Designing a minibinder for CoA pyrophosphatase

The binder covers a mixed surface of proline-rich loops, tryptophans and arginines on CoA pyrophosphatase from Chloroflexota. All structures and binding outcomes here come from computation, not experiment.

Target sequence: MDDAFLEQRLADPAIDGLWLRERLMPRWQDGSASRPIEPPPDAPPPRVGAVLLLLYPHNDALYLPLTVRTAALRTHSGEISLPGGRYDEADGDLSRTALREAWEELGIPPAKVTLWTQLTPVWIPVSNFQITPYVGWADHRPAFASSAAEVAELIEVPLDLLRQPETIRSEIRELRGNHMYIPFFAVGEHKVWGATALVLAEVVGKLEAPGP

Starting binder: MRKSRTFEFEVEDLGATFTYRAVAWRKNGNIRFDPYLLSDSEGADELSEFDEVLLDALFDVAEEIL

Folding the sequences together gives this model.
Amino acid sequence: MDDAFLEQRLADPAIDGLWLRERLMPRWQDGSASRPIEPPPDAPPPRVGAVLLLLYPHNDALYLPLTVRTAALRTHSGEISLPGGRYDEADGDLSRTALREAWEELGIPPAKVTLWTQLTPVWIPVSNFQITPYVGWADHRPAFASSAAEVAELIEVPLDLLRQPETIRSEIRELRGNHMYIPFFAVGEHKVWGATALVLAEVVGKLEAPGP
Amino acid sequence: MRKSRTFEFEVEDLGATFTYRAVAWRKNGNIRFDPYLLSDSEGADELSEFDEVLLDALFDVAEEIL
């Protein structure tokens, strides 16, 4: 798959990837959603930020980087996310937030990234935070320089792995006799779920969508 | 009858205090809820998802009010 075709698929607003996002949504055993999709009217305005989904060639394939978050006072160890974070007034817009955070966390120079498109925002109820995902392209594998303060591990994920149907699995979490199904992308021993999985699902969904 | 209750509660987690609001109801006898953050004392990692501490607290409160 060349980069021109990939850009066309991902940036085309007529190509819907949200059908796959529904498969990655956590649900109670009875099928009802266990994660609210949008803020209710009485919620405080969400904090805003951005993430970068960077595609690049590596090992004759296409890859994207994920991070294992460093254990911190306010972070559970082992959560897996795209590089990203909160909007700063100095950024001016969210695409600059995505680029700044990727530089700070993984050493990816903004000048090496071509932004292709924005994906559908994701609201995270736990933090009342809305992330706007951006898809970017780099002509070469970045010379990653991970920030130990924020990143415990860099994971370079083959895009084709995410496209395989068997990569999407579910686990059951039981609490108080209630069962919740948590879908995830299986990436080696890592389980990518939650907001990160919803972003990845929109990308995969756009690539796998038929023309009707 | 679809009866729901709205409530607020605090959770101590990750060295911080979090104030949540939730709407809770029963579906076929099982407790269901939609929580969201109102405020926190130290600032949460914005990219985190629901954890067991939050879910456990939600069930405790919802069992009392439903």

The binder's third strand runs past target W28, P36 and P125, the following loop reaches target W193, and its helix meets target R176. Substitutions always belong to the binder, as do residues not introduced as the target's.

1. Problem: Does L37N + S48D bind less well than the starting design? Solution: No, it is predicted to bind about as well. On the third strand, N37 keeps the backbone hydrogen bond to target P125 and adds a bond to target V126, while loop residue D48 meets target H76. The binder shifts and loses a salt bridge to target R47, perhaps cancelling these gains. The start remains the current lead.

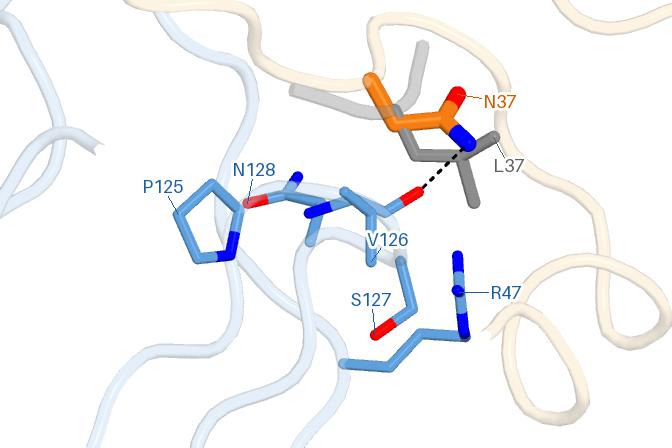
L37N, with the old side chain gray, the new one orange, and target R47 and P125 to N128 blue. Only one of the repeated predictions is pictured each time, with dashes for its possible hydrogen bonds; the description keeps to bonds found in a majority of the models.

2. Problem: Will the target be bound less tightly after R32Y + E46M? Solution: No, about equally tightly in the model, so the lead stays. Strand residue Y32 still rests against target W28. Salt bridges to target D30 and R86 disappear, but new contacts from N30 and I31 to target N178 may compensate.

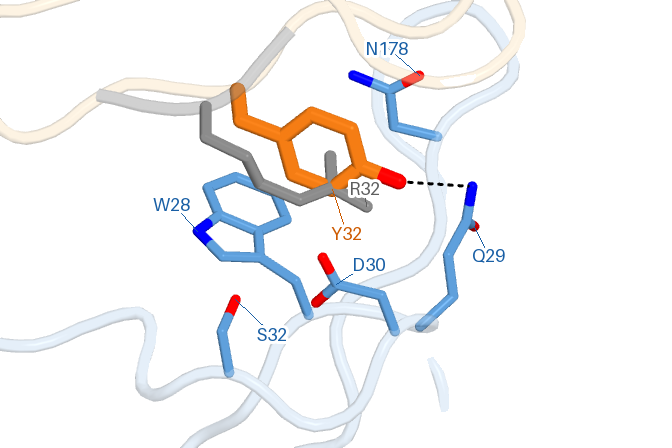
R32Y beside target W28, D30 and N178.

3. Problem: What is the expected effect of L14M + R32N? Solution: It is expected to diminish binding. Loop residue M14 finds no lasting partner. N32 keeps target W28 but loses the bonds to target D30 and N178. Tyrosine also loses these, so asparagine's smaller surface, or M14, may make the difference.

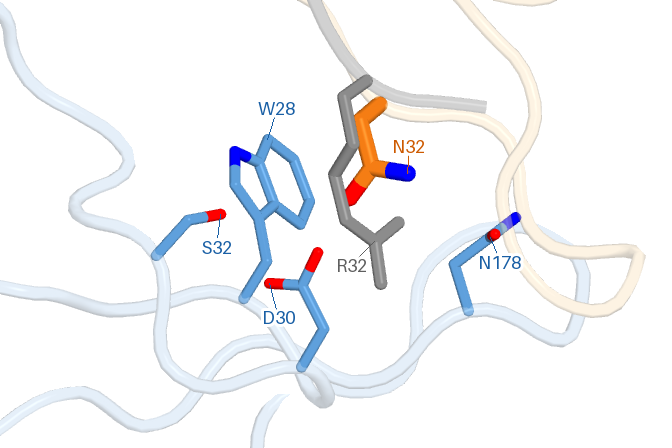
R32N near target W28, D30 and N178.

4. Problem: Should D60W + E63L be considered a gain-of-binding variant? Solution: No, it is predicted to lose binding. Both original helix residues form salt bridges with target R176. W60 merely lies against that arginine and L63 loses touch, suggesting that negative charge suits it better than hydrophobic bulk.

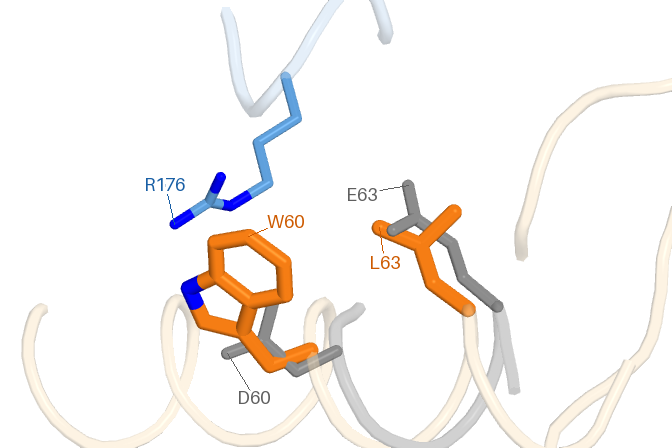
D60W + E63L with target R176.

5. Problem: Which word describes the predicted binding consequence of F33Y + S48A? Solution: Improvement. Strand residue Y33 retains target W28 and also reaches target M180, and the I31 backbone gains a hydrogen bond to target N178. Position 48 only grazes the target before and after. Broader strand contact may explain the gain, though neither substitution is tested alone. This variant becomes the current lead.

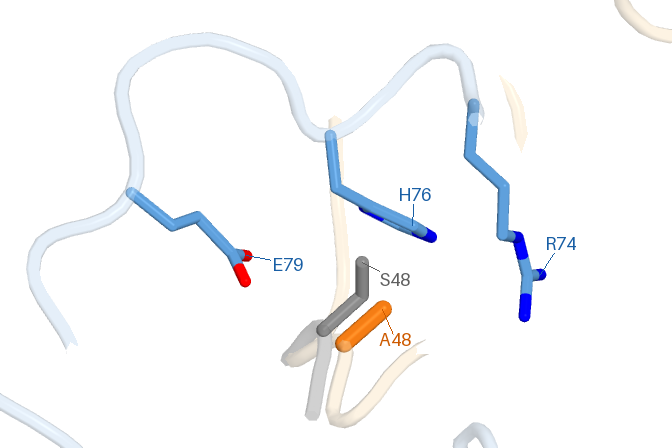
S48A near target R74, H76 and E79.

6. Problem: Does A44P + F50H bind less well than the current lead? Solution: Yes, predicted binding is weaker. In the loop, proline trades a backbone hydrogen bond to target R47 for contact with target H76 and V126. H50 keeps target W193 but exchanges target R173 for M180. The lost bond or the more polar ring could be responsible.

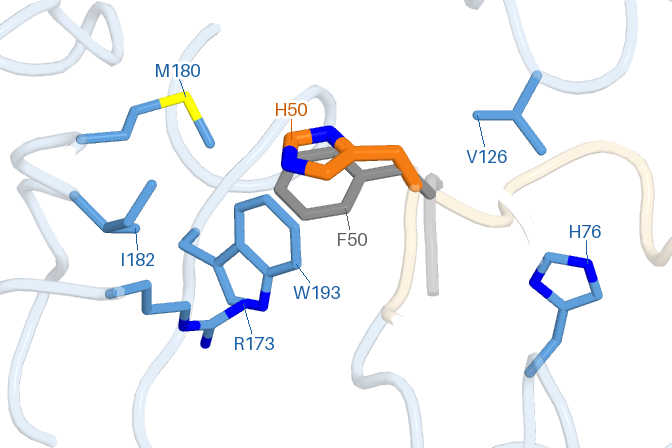
F50H among target R173, M180, I182 and W193.

7. Problem: Will the target be bound less tightly after N30D + E49R? Solution: Yes, far less tightly, the model predicts. Position 30 makes only faint contact either way. Loop residue E49 forms a salt bridge with target R35 and hydrogen bonds with target E79 and A195. Arginine loses all of these, plausibly repelled by target R35.

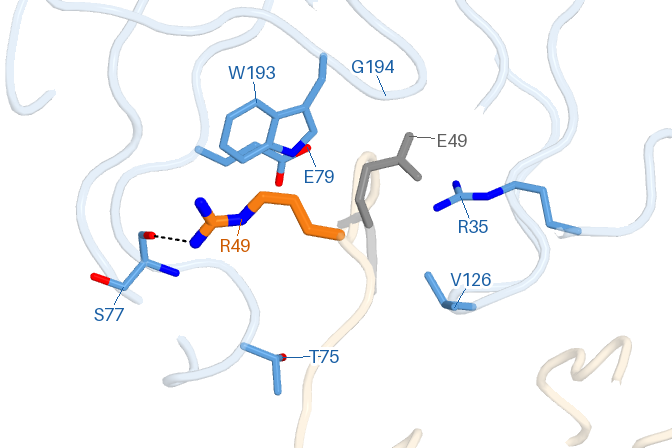
E49R with target R35, E79 and W193.

8. Problem: What is the expected effect of D34Y + A48D? Solution: It is expected to enhance binding. On the third strand, Y34 lies against target R35 and P36, where aspartate hardly reached the surface. D48 only brushes target V126. The ring may help, but the whole binder also shifts, so the credit is uncertain. Both substitutions are carried forward.

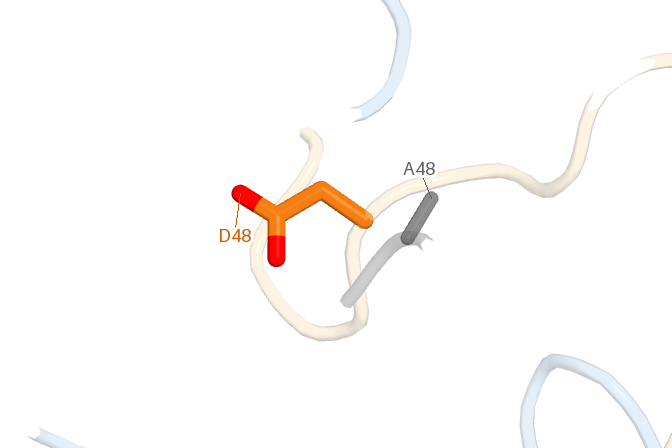
A48D, with the old binder laid onto the new pose and no target residue near enough to draw.

9. Problem: Should P35F + D45E be considered a gain-of-binding variant? Solution: Yes, it gains predicted binding and becomes the current lead. Strand residue F35 settles against target V126, which proline only skimmed, while loop residue E45 stays peripheral. Phenylalanine offers more hydrophobic surface and generally suits a strand better, and either property might contribute.

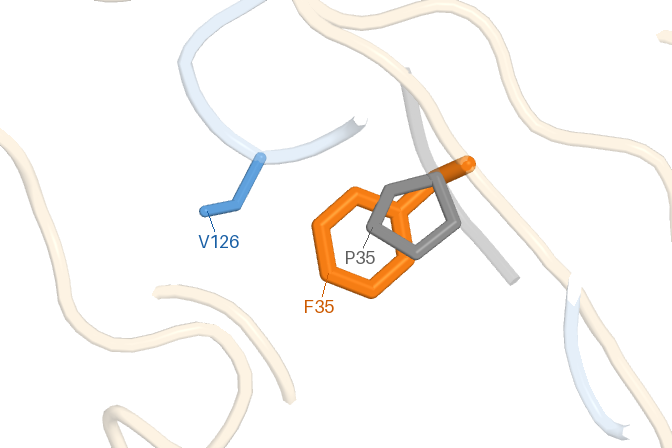
P35F beside target V126.

10. Problem: Which word describes the predicted binding consequence of R32E + L37E? Solution: Decline. E37 gains a salt bridge to target R47, but E32 puts a negative charge beside target D30, the former arginine's partner, and loses the hydrogen bond to target N178. Repulsion may outweigh the new bridge.

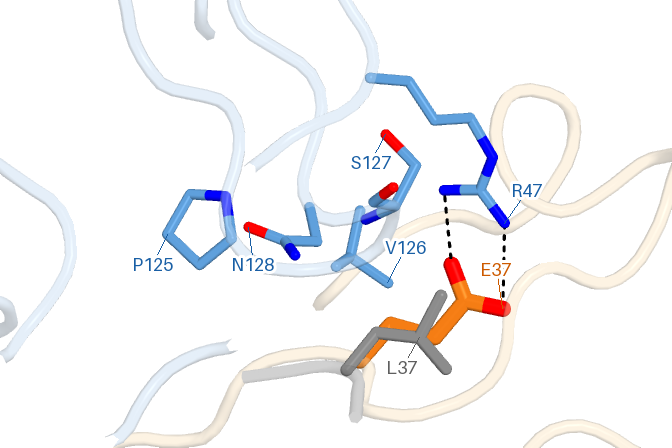
L37E with target R47 and P125 to N128.

11. Problem: Does A44V + D48N bind less well than the current lead? Solution: Yes, less well by prediction. V44 adds a backbone hydrogen bond to target R47, N48 remains marginal, and nearby E46 leaves target S127. These loop contacts do not clearly explain the loss.

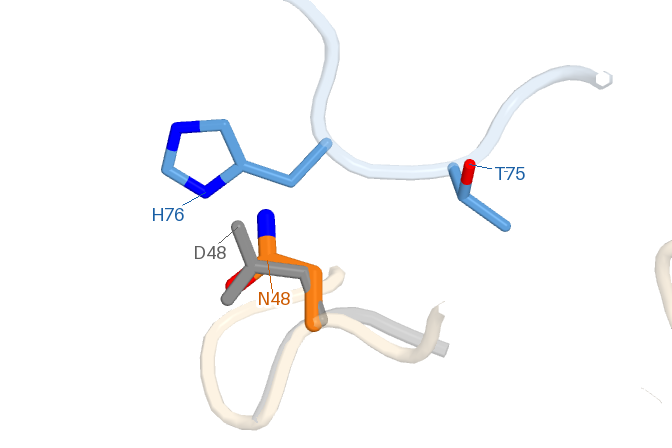
D48N near target T75 and H76.

12. Problem: Will the target be bound less tightly after L38A + F50L? Solution: Yes, modelled binding weakens. A38 scarcely reaches target P44, which leucine covered. In the lead, F50 nestles among target R173, L175, M180, I182 and W193, whereas L50 retains only target L175 and W193. Both smaller side chains probably bury less hydrophobic surface.

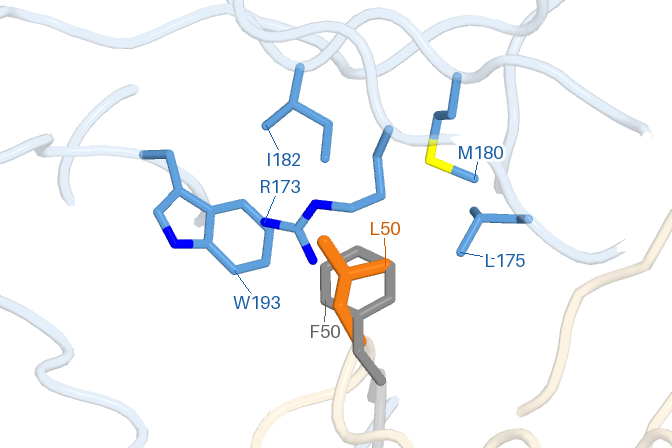
F50L among target R173, L175, M180, I182 and W193.

13. Problem: What is the expected effect of L37A + F50S? Solution: It is expected to diminish binding greatly. A37 preserves leucine's contacts with target P125 and S127. Small, polar S50 replaces all the ring's packing with a hydrogen bond to target R173, making it the likelier cause.

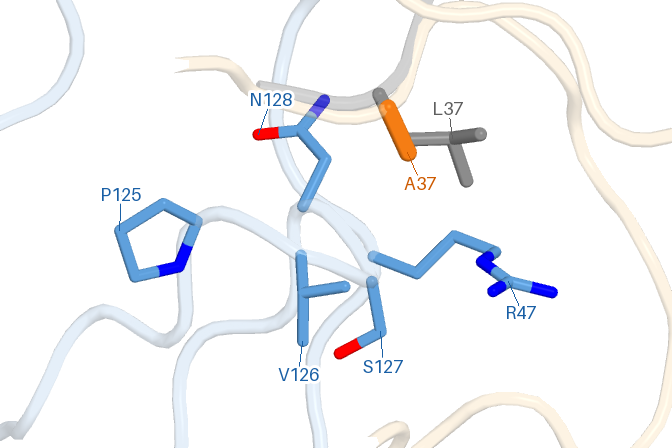
L37A beside target R47 and P125 to N128.

14. Problem: Should Y36P + E46A be considered a gain-of-binding variant? Solution: No, predicted binding falls steeply. The variant cannot be placed reliably, so its contacts are unknown. In the lead, Y36 sits among target P40, A43, W123 and P125 and hydrogen-bonds to target D42, while E46 touches target S127. Proline removes the ring and may distort the strand.

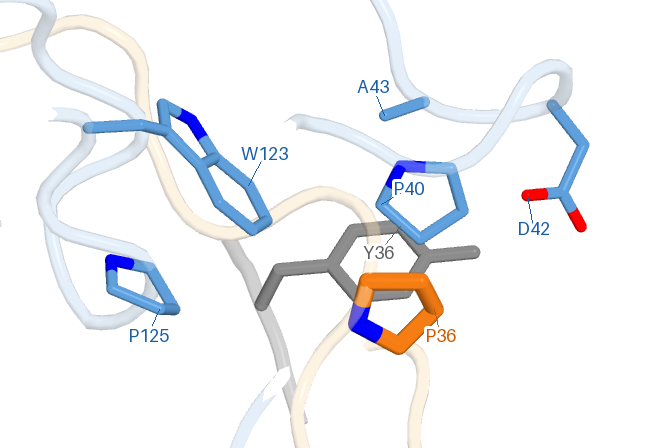
Y36P laid onto the earlier design's pose, with target P40, D42, A43, W123 and P125.

15. Problem: Which word describes the predicted binding consequence of Y34F + L37K? Solution: Decline. Both positions keep their contacts and F34 adds target R35, although Y20 leaves target V126. The cause is unclear, but lysine's positive charge may be unwelcome near target R47.

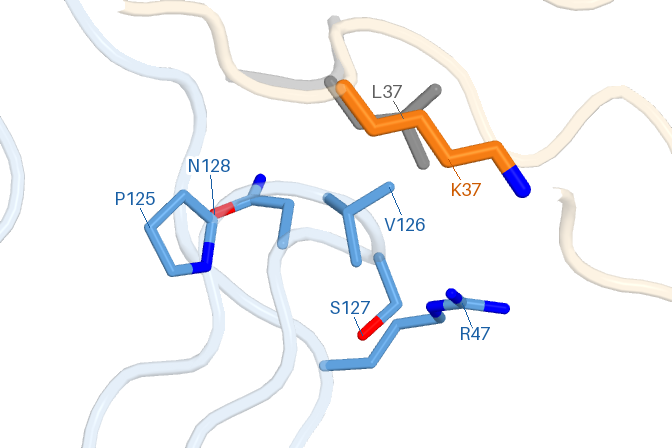
L37K with target R47 and P125 to N128.

16. Problem: Does F35I + L37F bind less well than the current lead? Solution: Yes, it is predicted to bind far less well. I35 largely withdraws from target V126, while F37 spreads across target R47 and V126 to N128. On the second strand, Y20 and R21 lose contacts with target V126 and D42, suggesting that the relocated bulk disturbs the neighboring fit.

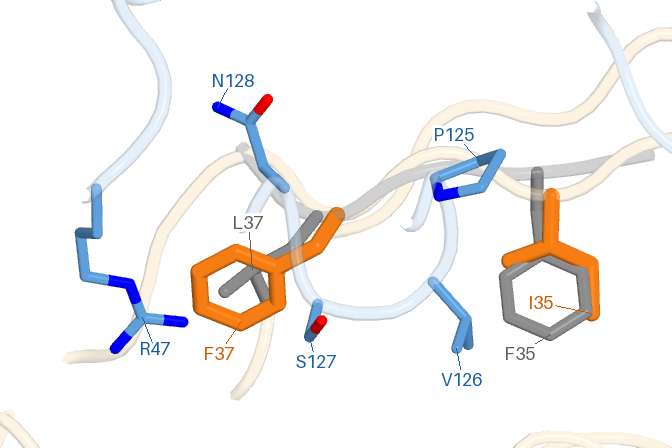
F35I + L37F with target R47 and P125 to N128.

The best design is variant 9, which carries F33Y + D34Y + P35F + D45E + S48D and is predicted to bind far better than the start.

Final binder: MRKSRTFEFEVEDLGATFTYRAVAWRKNGNIRYYFYLLSDSEGAEELDEFDEVLLDALFDVAEEIL

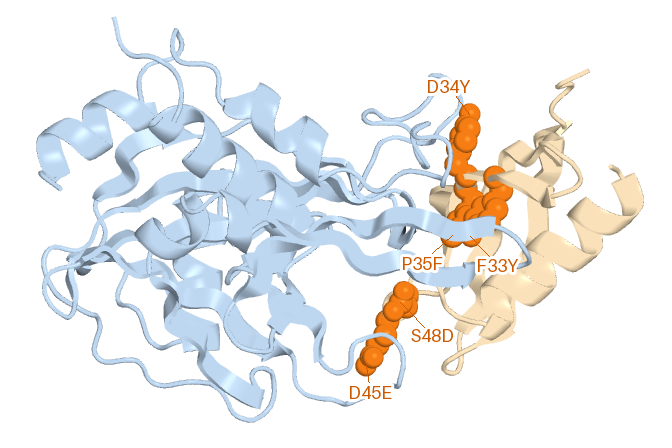
The final complex, with the target pale blue, the binder pale orange and side chains that differ from the start as orange spheres.

The predictions favor an aromatic third strand: Y33 against target W28, Y34 against target P36, F35 against target V126, and Y36 among target P40, W123 and P125. Position 37 supplies a backbone hydrogen bond to target P125, with leucine retained and asparagine apparently tolerated. Position 50 appears to need a large hydrophobic ring for the patch around target L175 and W193.

They also favor complementary charges: E49 for target R35, and helix acids for target R176. Beside target W28 and D30, position 32 suits arginine and seems to accept tyrosine. Because the substitutions come in pairs, these preferences are inferences, but the predictions argue against reversing those charges, shrinking F50 or making it polar, placing lysine or phenylalanine at 37, or putting proline at 36.